The target is holo-[acyl-carrier-protein] synthase from Actinomycetota.

Target sequence: MTVIRTGTDLADVEDVIRGITSHGERYLARVFTVQERVDTGDDPERLAARFAAKEAVVKLLRPTRTDPVPLADVAVVLDEHGAPSVALAGAAAALAEAIGCGPIAISLSHERGLAVATAVALSER

Starting binder sequence: NLSYYDGEEGRKLRIIAALFGKEIEKLKELFPSDEAFEEFLKFFDENEEKLSNEEIIKKYKEIIEEE

Co-folded model of the target and the binder:
Amino acid sequence: MTVIRTGTDLADVEDVIRGITSHGERYLARVFTVQERVDTGDDPERLAARFAAKEAVVKLLRPTRTDPVPLADVAVVLDEHGAPSVALAGAAAALAEAIGCGPIAISLSHERGLAVATAVALSER
Amino acid sequence: NLSYYDGEEGRKLRIIAALFGKEIEKLKELFPSDEAFEEFLKFFDENEEKLSNEEIIKKYKEIIEEE
């Protein structure tokens, strides 16, 4: 049976800023891929949007307590037209395969200190 | 809620939350007891600069299996 999975998240840009000022490189390296940092130029609003997208995708996948999915396993990548898409690695990819999850579509926006993302996919479970 | 997690403790909790794909407020849900959570925090404090995300998650799994 095919089901629709969704995930939505809001991220506070101020939280991303606090992470950067508190940890700098360590925070960014734990949360974001190298390519994501290049694509955003470490801009807080753009990073917050990717943070929201990562969270939305994790919510869509619904990992269990014993099988956590790190945010770094979900990468926001740009397609040939510059539109955001999702690449999965590690635990995220394994979980997506286990549930029969198809391609995950995402949409991002930020305004007034908030970033929002939605994620949608068709899945066998 | 977010201002509650400022400072050094907030810094660590934000990194841990990102490692687990979880909101800070729900981090304790990942642990079967306060003792398990505190054990993980001590491990994180002592080792996080040296270890990969995968190694930190492996330690988490060891801790929750002992509990």

All structures here are predicted, and every outcome is computed from them rather than measured.

What does A18S+G21A do to the starting binder? A18 is in its first helix and G21 in the following loop. Neither has reliable contacts, because the model cannot place this binder confidently on the target.

Result: The variant comes out behind in the prediction. It also lacks a dependable pose, so no contacts explain the difference.

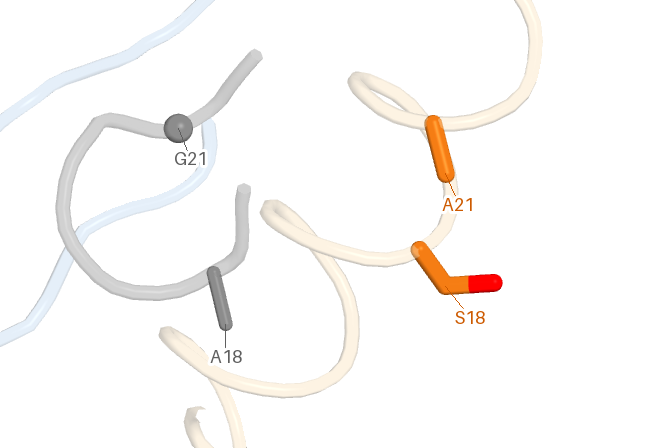
A18S+G21A, with no target residue near enough to draw; close-ups show old side chains in gray, new ones in orange and target residues in blue. Only one of the repeated predictions is pictured each time, with dashes for its possible hydrogen bonds; the discussion ignores those that don't recur across predictions.

How does A18P+L19I fare? Both positions lie in helix 1 of the same unplaced starting binder.

Result: It comes out far ahead and becomes the parent, the design that later mutations build on. P18 nestles against target V31, F51 and L71 and forms a backbone-to-backbone hydrogen bond with L71, while I19 rests on target R30. Proline's rigid, nonpolar ring plausibly suits this hydrophobic patch, though the two mutations share the credit.

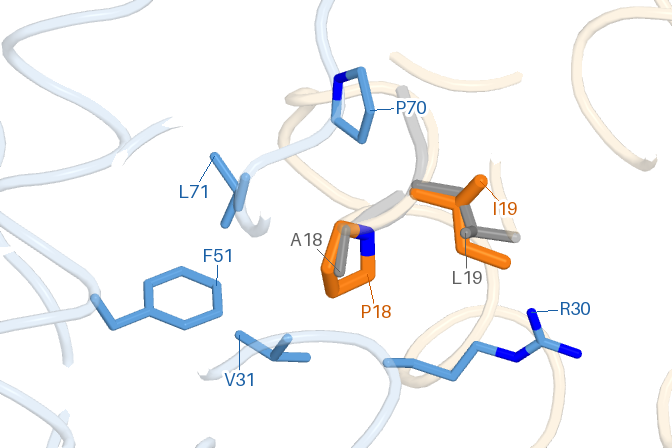
A18P+L19I beside target R30, V31, F51, P70 and L71.

What happens with R14Y+I57Y? R14, in helix 1, forms a salt bridge with target D15 and lies against target R18 and G19. I57, in helix 4, contacts target P68 and P70.

Result: The prediction puts this variant far behind, with no reliable pose. Losing the charge pair or crowding the prolines with a larger ring could be responsible.

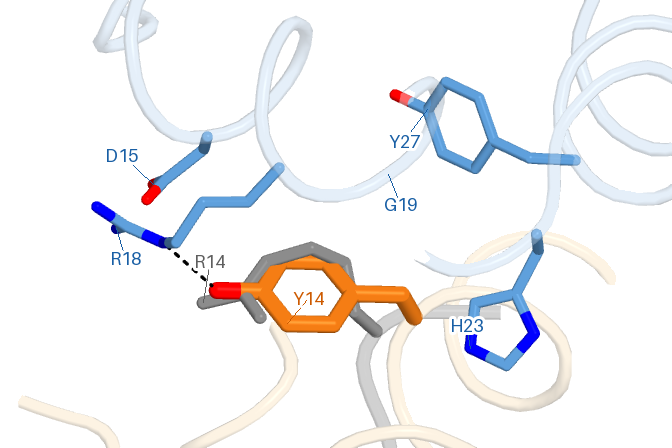
R14Y with target D15, R18, G19, H23 and Y27.

Where does I15L+F20L land? In helix 1, I15 touches target H23, R26, Y27 and R30, and F20 touches target P68.

Result: This pair comes out ahead and is carried forward. L15 keeps those contacts except R26, and L20 still meets P68. Binder N53 gains contact with target R30, while binder R14 loses its salt bridge. The contacts do not clearly explain the gain, although leucine generally favors a helix more than either residue it replaces.

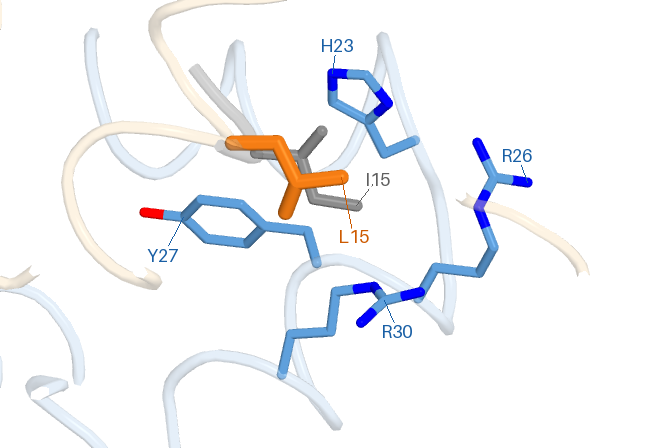
I15L with target H23, R26, Y27 and R30.

What is the effect of R11Y+G21I+E49W? R11, in helix 1, has a backbone hydrogen bond to target H23. G21 grazes target V58, V69, P70 and L71, and E49, in helix 3, pairs with target R26.

Result: The variant falls far behind, and the model can no longer place it. Tryptophan cannot replace the salt bridge, and isoleucine may not fit where glycine sits.

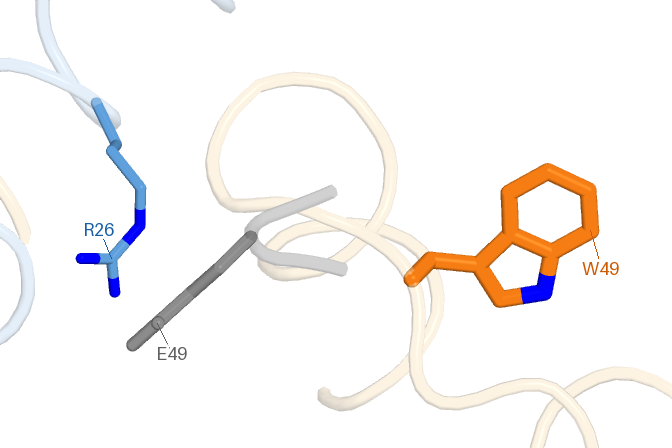
E49W next to target R26.

How about E48R+E49D? These helix 3 glutamates form salt bridges with target arginines, E48 with R26 and R30, and E49 with R26.

Result: Far behind the parent, it has no trustworthy pose. Arginine at 48 probably turns attraction into repulsion, and the shorter aspartate may struggle to reach its partner.

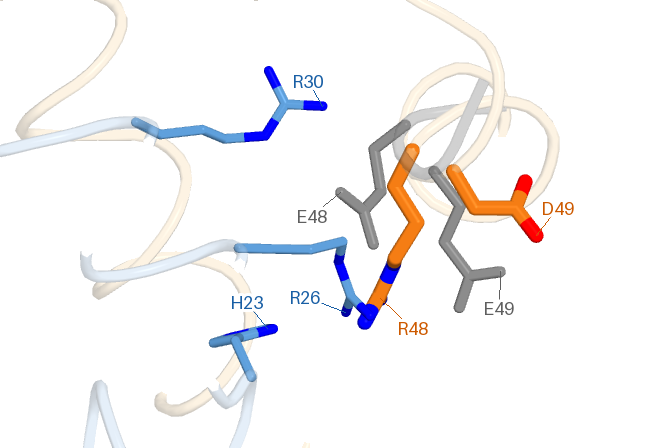
E48R+E49D near target H23, R26 and R30.

What follows from L15I+P18A+I19L, which restores the starting residues at these positions? L15 contacts target H23, Y27 and R30; P18 contacts target V31, F51 and L71; and I19 contacts target R30.

Result: The prediction drops far behind. A18 keeps its backbone bond and contact with L71 but loses V31 and F51, while I15 and L19 only brush the target. Helix 1 appears to fit more loosely.

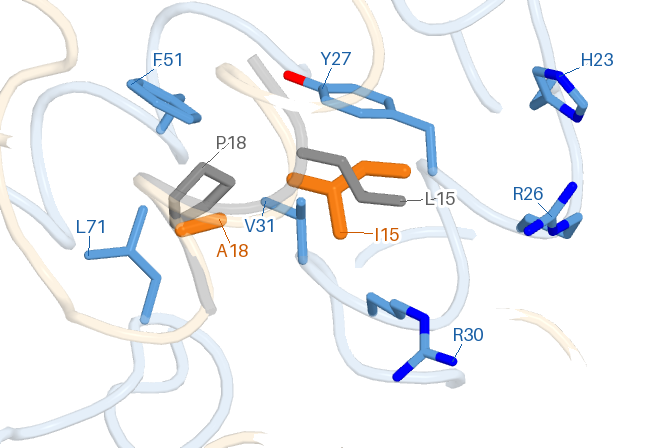
P18A and L15I with target H23, R26, Y27, R30, V31, F51 and L71.

And L15I+P18A+K22Y? This repeats the mutations at the helix 1 contacts L15 and P18, keeps I19, and replaces loop residue K22, which hydrogen-bonds to the backbone of target P63.

Result: It comes out behind. A18 again holds only L71, I15 makes faint contact, and Y22 skims target E55. The smaller setback may reflect keeping I19, but position 22 differs too.

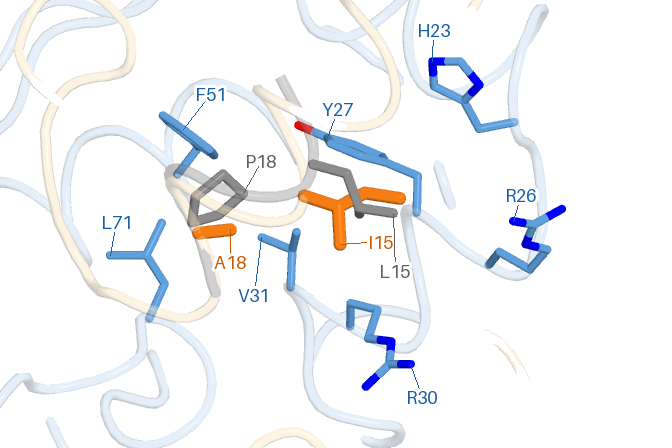
P18A and L15I facing target H23, R26, Y27, R30, V31, F51 and L71.

How does I19L+L30I+E48Y compare? I19 leans on target R30, and binder L30, in helix 2, has a backbone hydrogen bond to target R65. E48 pairs with target R26 and R30.

Result: This variant ends up far behind. L19 still meets R30, but I30 hardly reaches R65. Y48 hydrogen-bonds to target H23 and lies against R26, giving up both salt bridges, and binder L51 and N53 lose hydrogen bonds to R30. Disruption of this polar network is a likely cost.

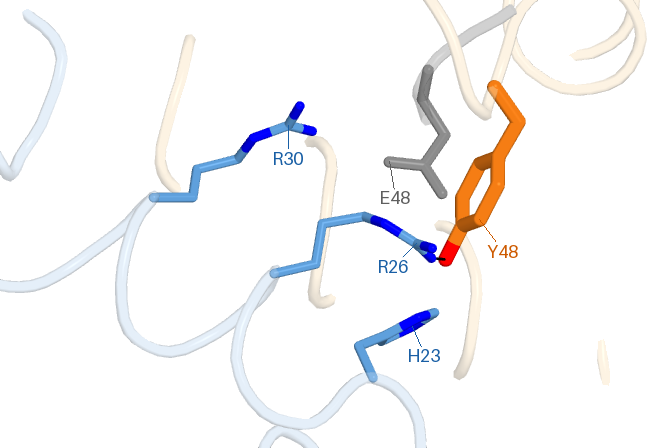
E48Y with target H23, R26 and R30.

What does Y4N+P18W bring? Y4, in a loop, has no consistent target contact, while P18 occupies the target's V31, F51 and L71 patch.

Result: It trails far behind in the prediction. N4 stays off the target, and W18 keeps proline's contacts while adding target Y27. Binder R11, R14 and Y60 each lose an interaction, so the bulky ring may shift the whole binder.

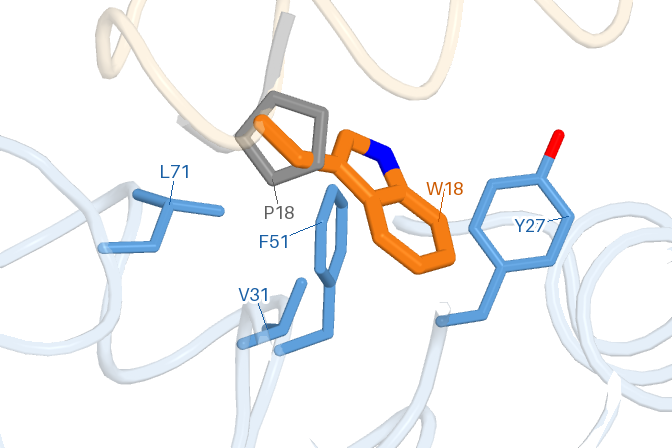
P18W with target Y27, V31, F51 and L71.

What comes of P32V+I64V? Loop residue P32 just brushes target R65, and I64, in helix 4, rests on target T66.

Result: The variant comes out about level, and the parent is kept. V32 makes no lasting contact and V64 still meets T66, suggesting some tolerance at both positions. Elsewhere, binder K22 gains contacts while binder E48 loses its bonds to target R30.

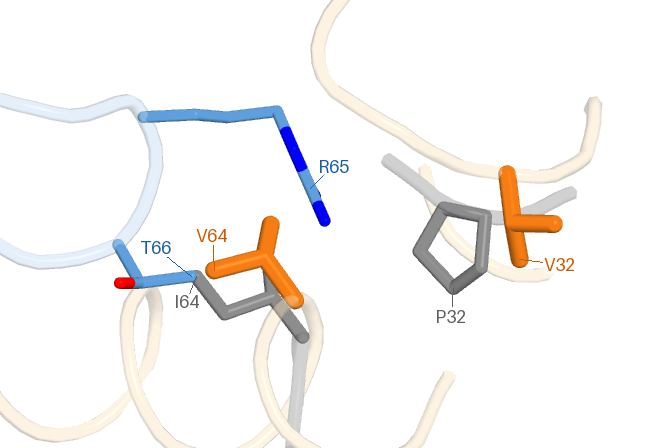
I64V and P32V near target R65 and T66.

Where does P18I+K22W+E49D stand? P18 sits on the target's hydrophobic patch, K22 bonds to the backbone of target P63, and E49 pairs with target R26.

Result: The prediction leaves it far behind. I18 keeps the patch and adds target Y27, and W22 lies along target P63, T64 and R65, but D49 loses the salt bridge. The new packing apparently cannot offset that loss and the reduced contacts of binder R11, R14 and L15.

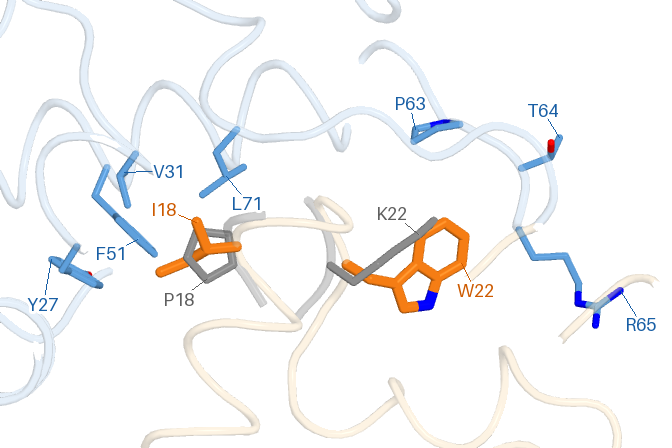
P18I and K22W with target Y27, V31, F51, P63, T64, R65 and L71.

What happens with I19L+Y60E? I19 contacts target R30. Y60, in helix 4, hydrogen-bonds to the backbone of target R65 and lies against R65 and P68.

Result: This pair comes out far behind, without a dependable pose. Glutamate might seem a good partner for arginine, but tyrosine's bond is to the backbone, and its ring offers packing that an acid probably cannot match.

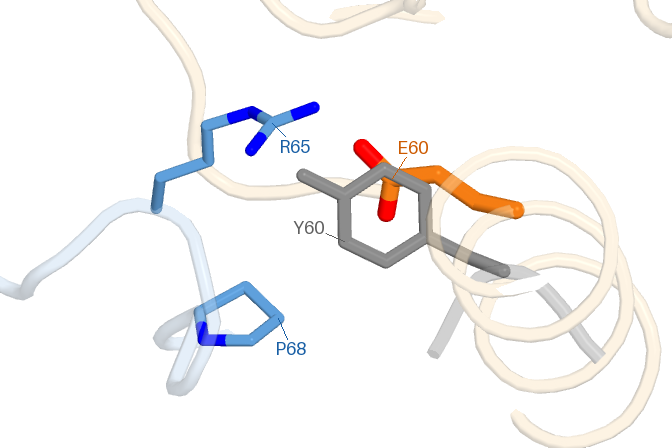
Y60E beside target R65 and P68.

How does K12L+K22M+L27V fare? K12 in helix 1 and L27 in helix 2 have no regular target contact, while K22 bonds to the backbone of target P63.

Result: The variant comes out ahead and becomes the parent. L12 brushes target H23, M22 brushes target E55, and V27 stays clear. Binder L30 gains packing on target R65, but other contacts fade, including that of P18 with target F51. Contacts explain little here; removing two lysines may ease repulsion from this arginine-rich surface.

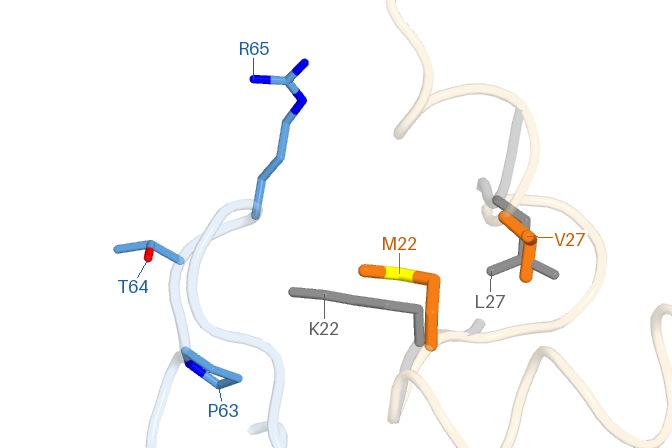
K22M and L27V with target P63, T64 and R65.

What is the effect of P32D+S52R+Y60D? P32 is now free of steady contacts, and loop residue S52 grazes target R30. Y60 bonds to the backbone of target R65 and touches target P68.

Result: It lands far behind and cannot be placed with confidence. An acid again removes the ring at 60, and R52 may be repelled by target R30.

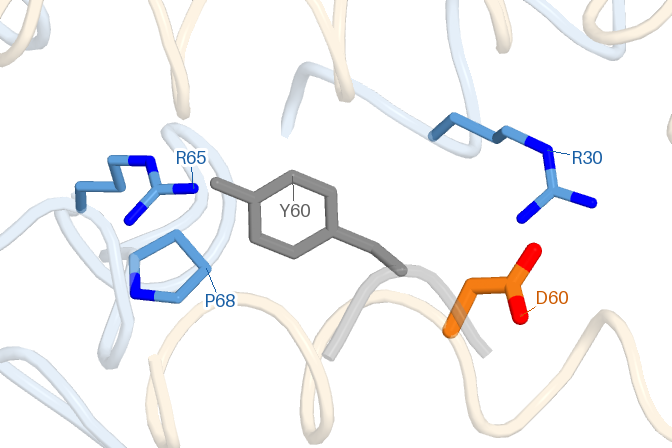
Y60D with target R30, R65 and P68.

What about the conservative pair I19L+E49D? I19 rests on target R30, and E49 forms a salt bridge with target R26.

Result: The prediction puts it behind. L19 still contacts R30, but D49, one carbon shorter, scarcely reaches R26. Binder E48, L51 and N53 also lose hydrogen bonds to R30, suggesting that this network depends on side-chain length or shape as well as charge.

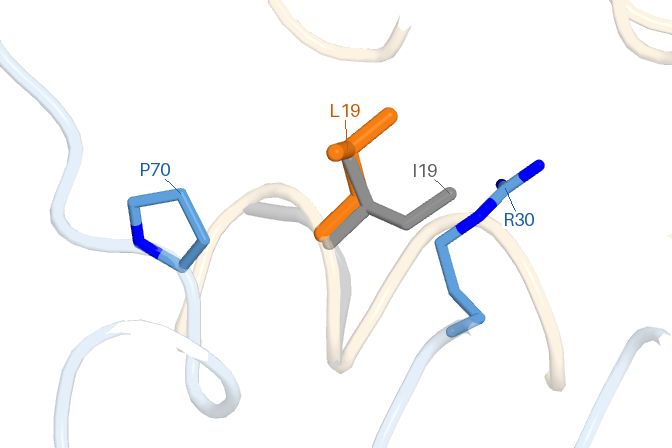
I19L with target R30 and P70.

How does P18G+G21I compare? P18 contacts target V31 and L71, while G21 lightly touches target E55, V58, V69, P70 and L71.

Result: The variant slips far behind, and its pose becomes uncertain. Glycine gives up proline's rigidity and nonpolar surface, while isoleucine may crowd a close approach to the target.

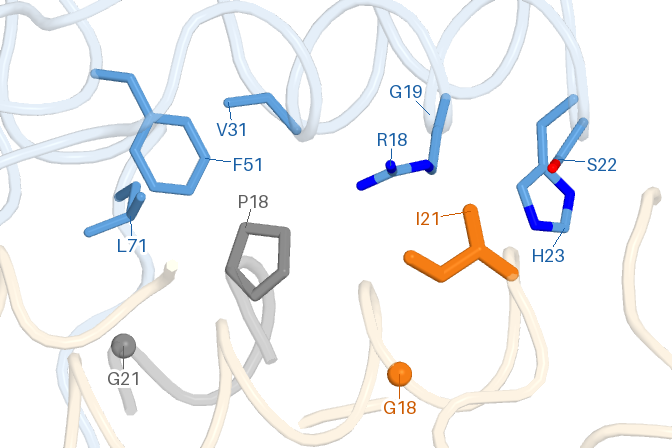
G21I and P18G with target R18, G19, S22, H23, V31, F51 and L71.

What does P18Y+L30W do? P18 sits against target V31 and L71, and binder L30 both touches target R65 and bonds to it through the backbone.

Result: It too comes out far behind, with no reliable placement. Either large ring could be more than its site accommodates.

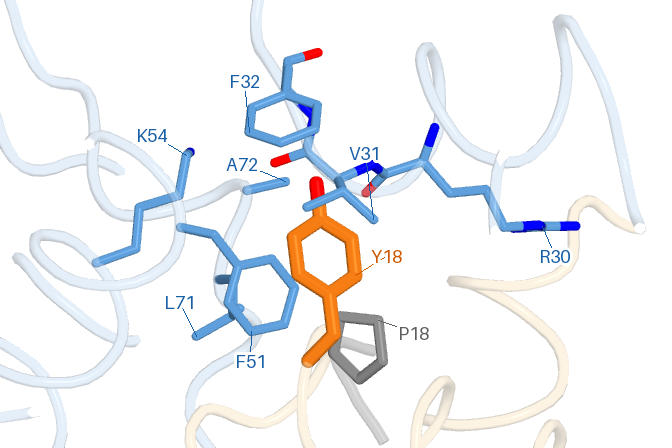
P18Y with target R30, V31, F32, F51, K54, L71 and A72.

Where does P18F+E23W land? P18 holds target V31 and L71. Loop residue E23 forms a salt bridge with target K59 but also sits near the like-charged target D9.

Result: The prediction places it far behind. F18 adds target Y27 and F51, yet W23 merely rests on K59, and binder I57 loses target P68. As with tryptophan and isoleucine at 18, extra contacts bring no overall gain, perhaps because proline's compact shape sets the fit.

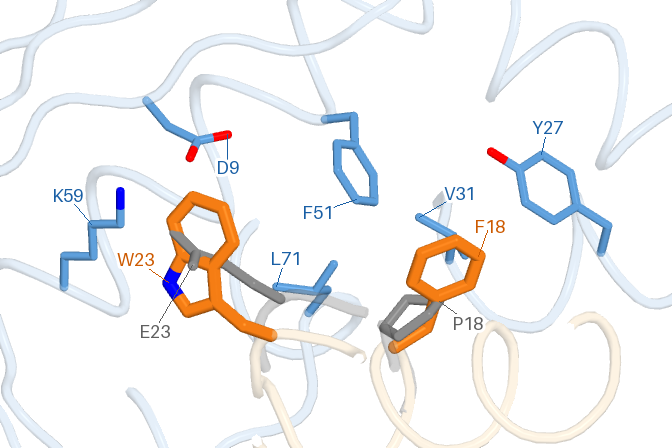
P18F+E23W with target D9, Y27, V31, F51, K59 and L71.

The best design carries K12L+I15L+A18P+L19I+F20L+K22M+L27V. It has a confidently modelled interface and comes out far ahead of the start in the prediction.

Final binder sequence: NLSYYDGEEGRLLRLIAPILGMEIEKVKELFPSDEAFEEFLKFFDENEEKLSNEEIIKKYKEIIEEE

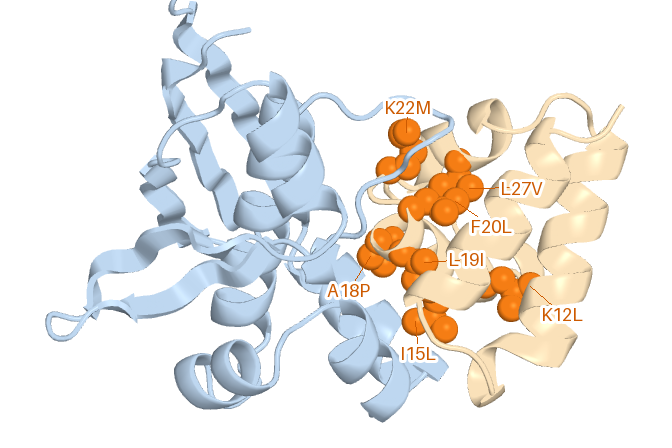
The final complex, with the target pale blue, the binder pale orange and side chains that differ from the start as orange spheres.

The predictions favor a binder whose first helix places a compact proline at 18 against target V31 and L71, with a backbone bond to L71. Beside it, they favor leucine at 15 on target H23 and Y27, and isoleucine at 19 on target R30. Glutamates at 48 and 49 meet target R26 and R30, supported by hydrogen bonds from binder L51 and N53, and binder E23 pairs with target K59. Along the target loop from R65 to P70, binder L30, I57, Y60 and I64 supply packing, and binder K61 pairs with target D67.

Because the mutations come in groups, individual effects remain inferences. Still, the predictions argue against replacing binder P18, enlarging G21, putting an acid at 60, or shortening, removing or reversing the charged side chains at 48 and 49. They favor close fit and well-placed charges over added bulk.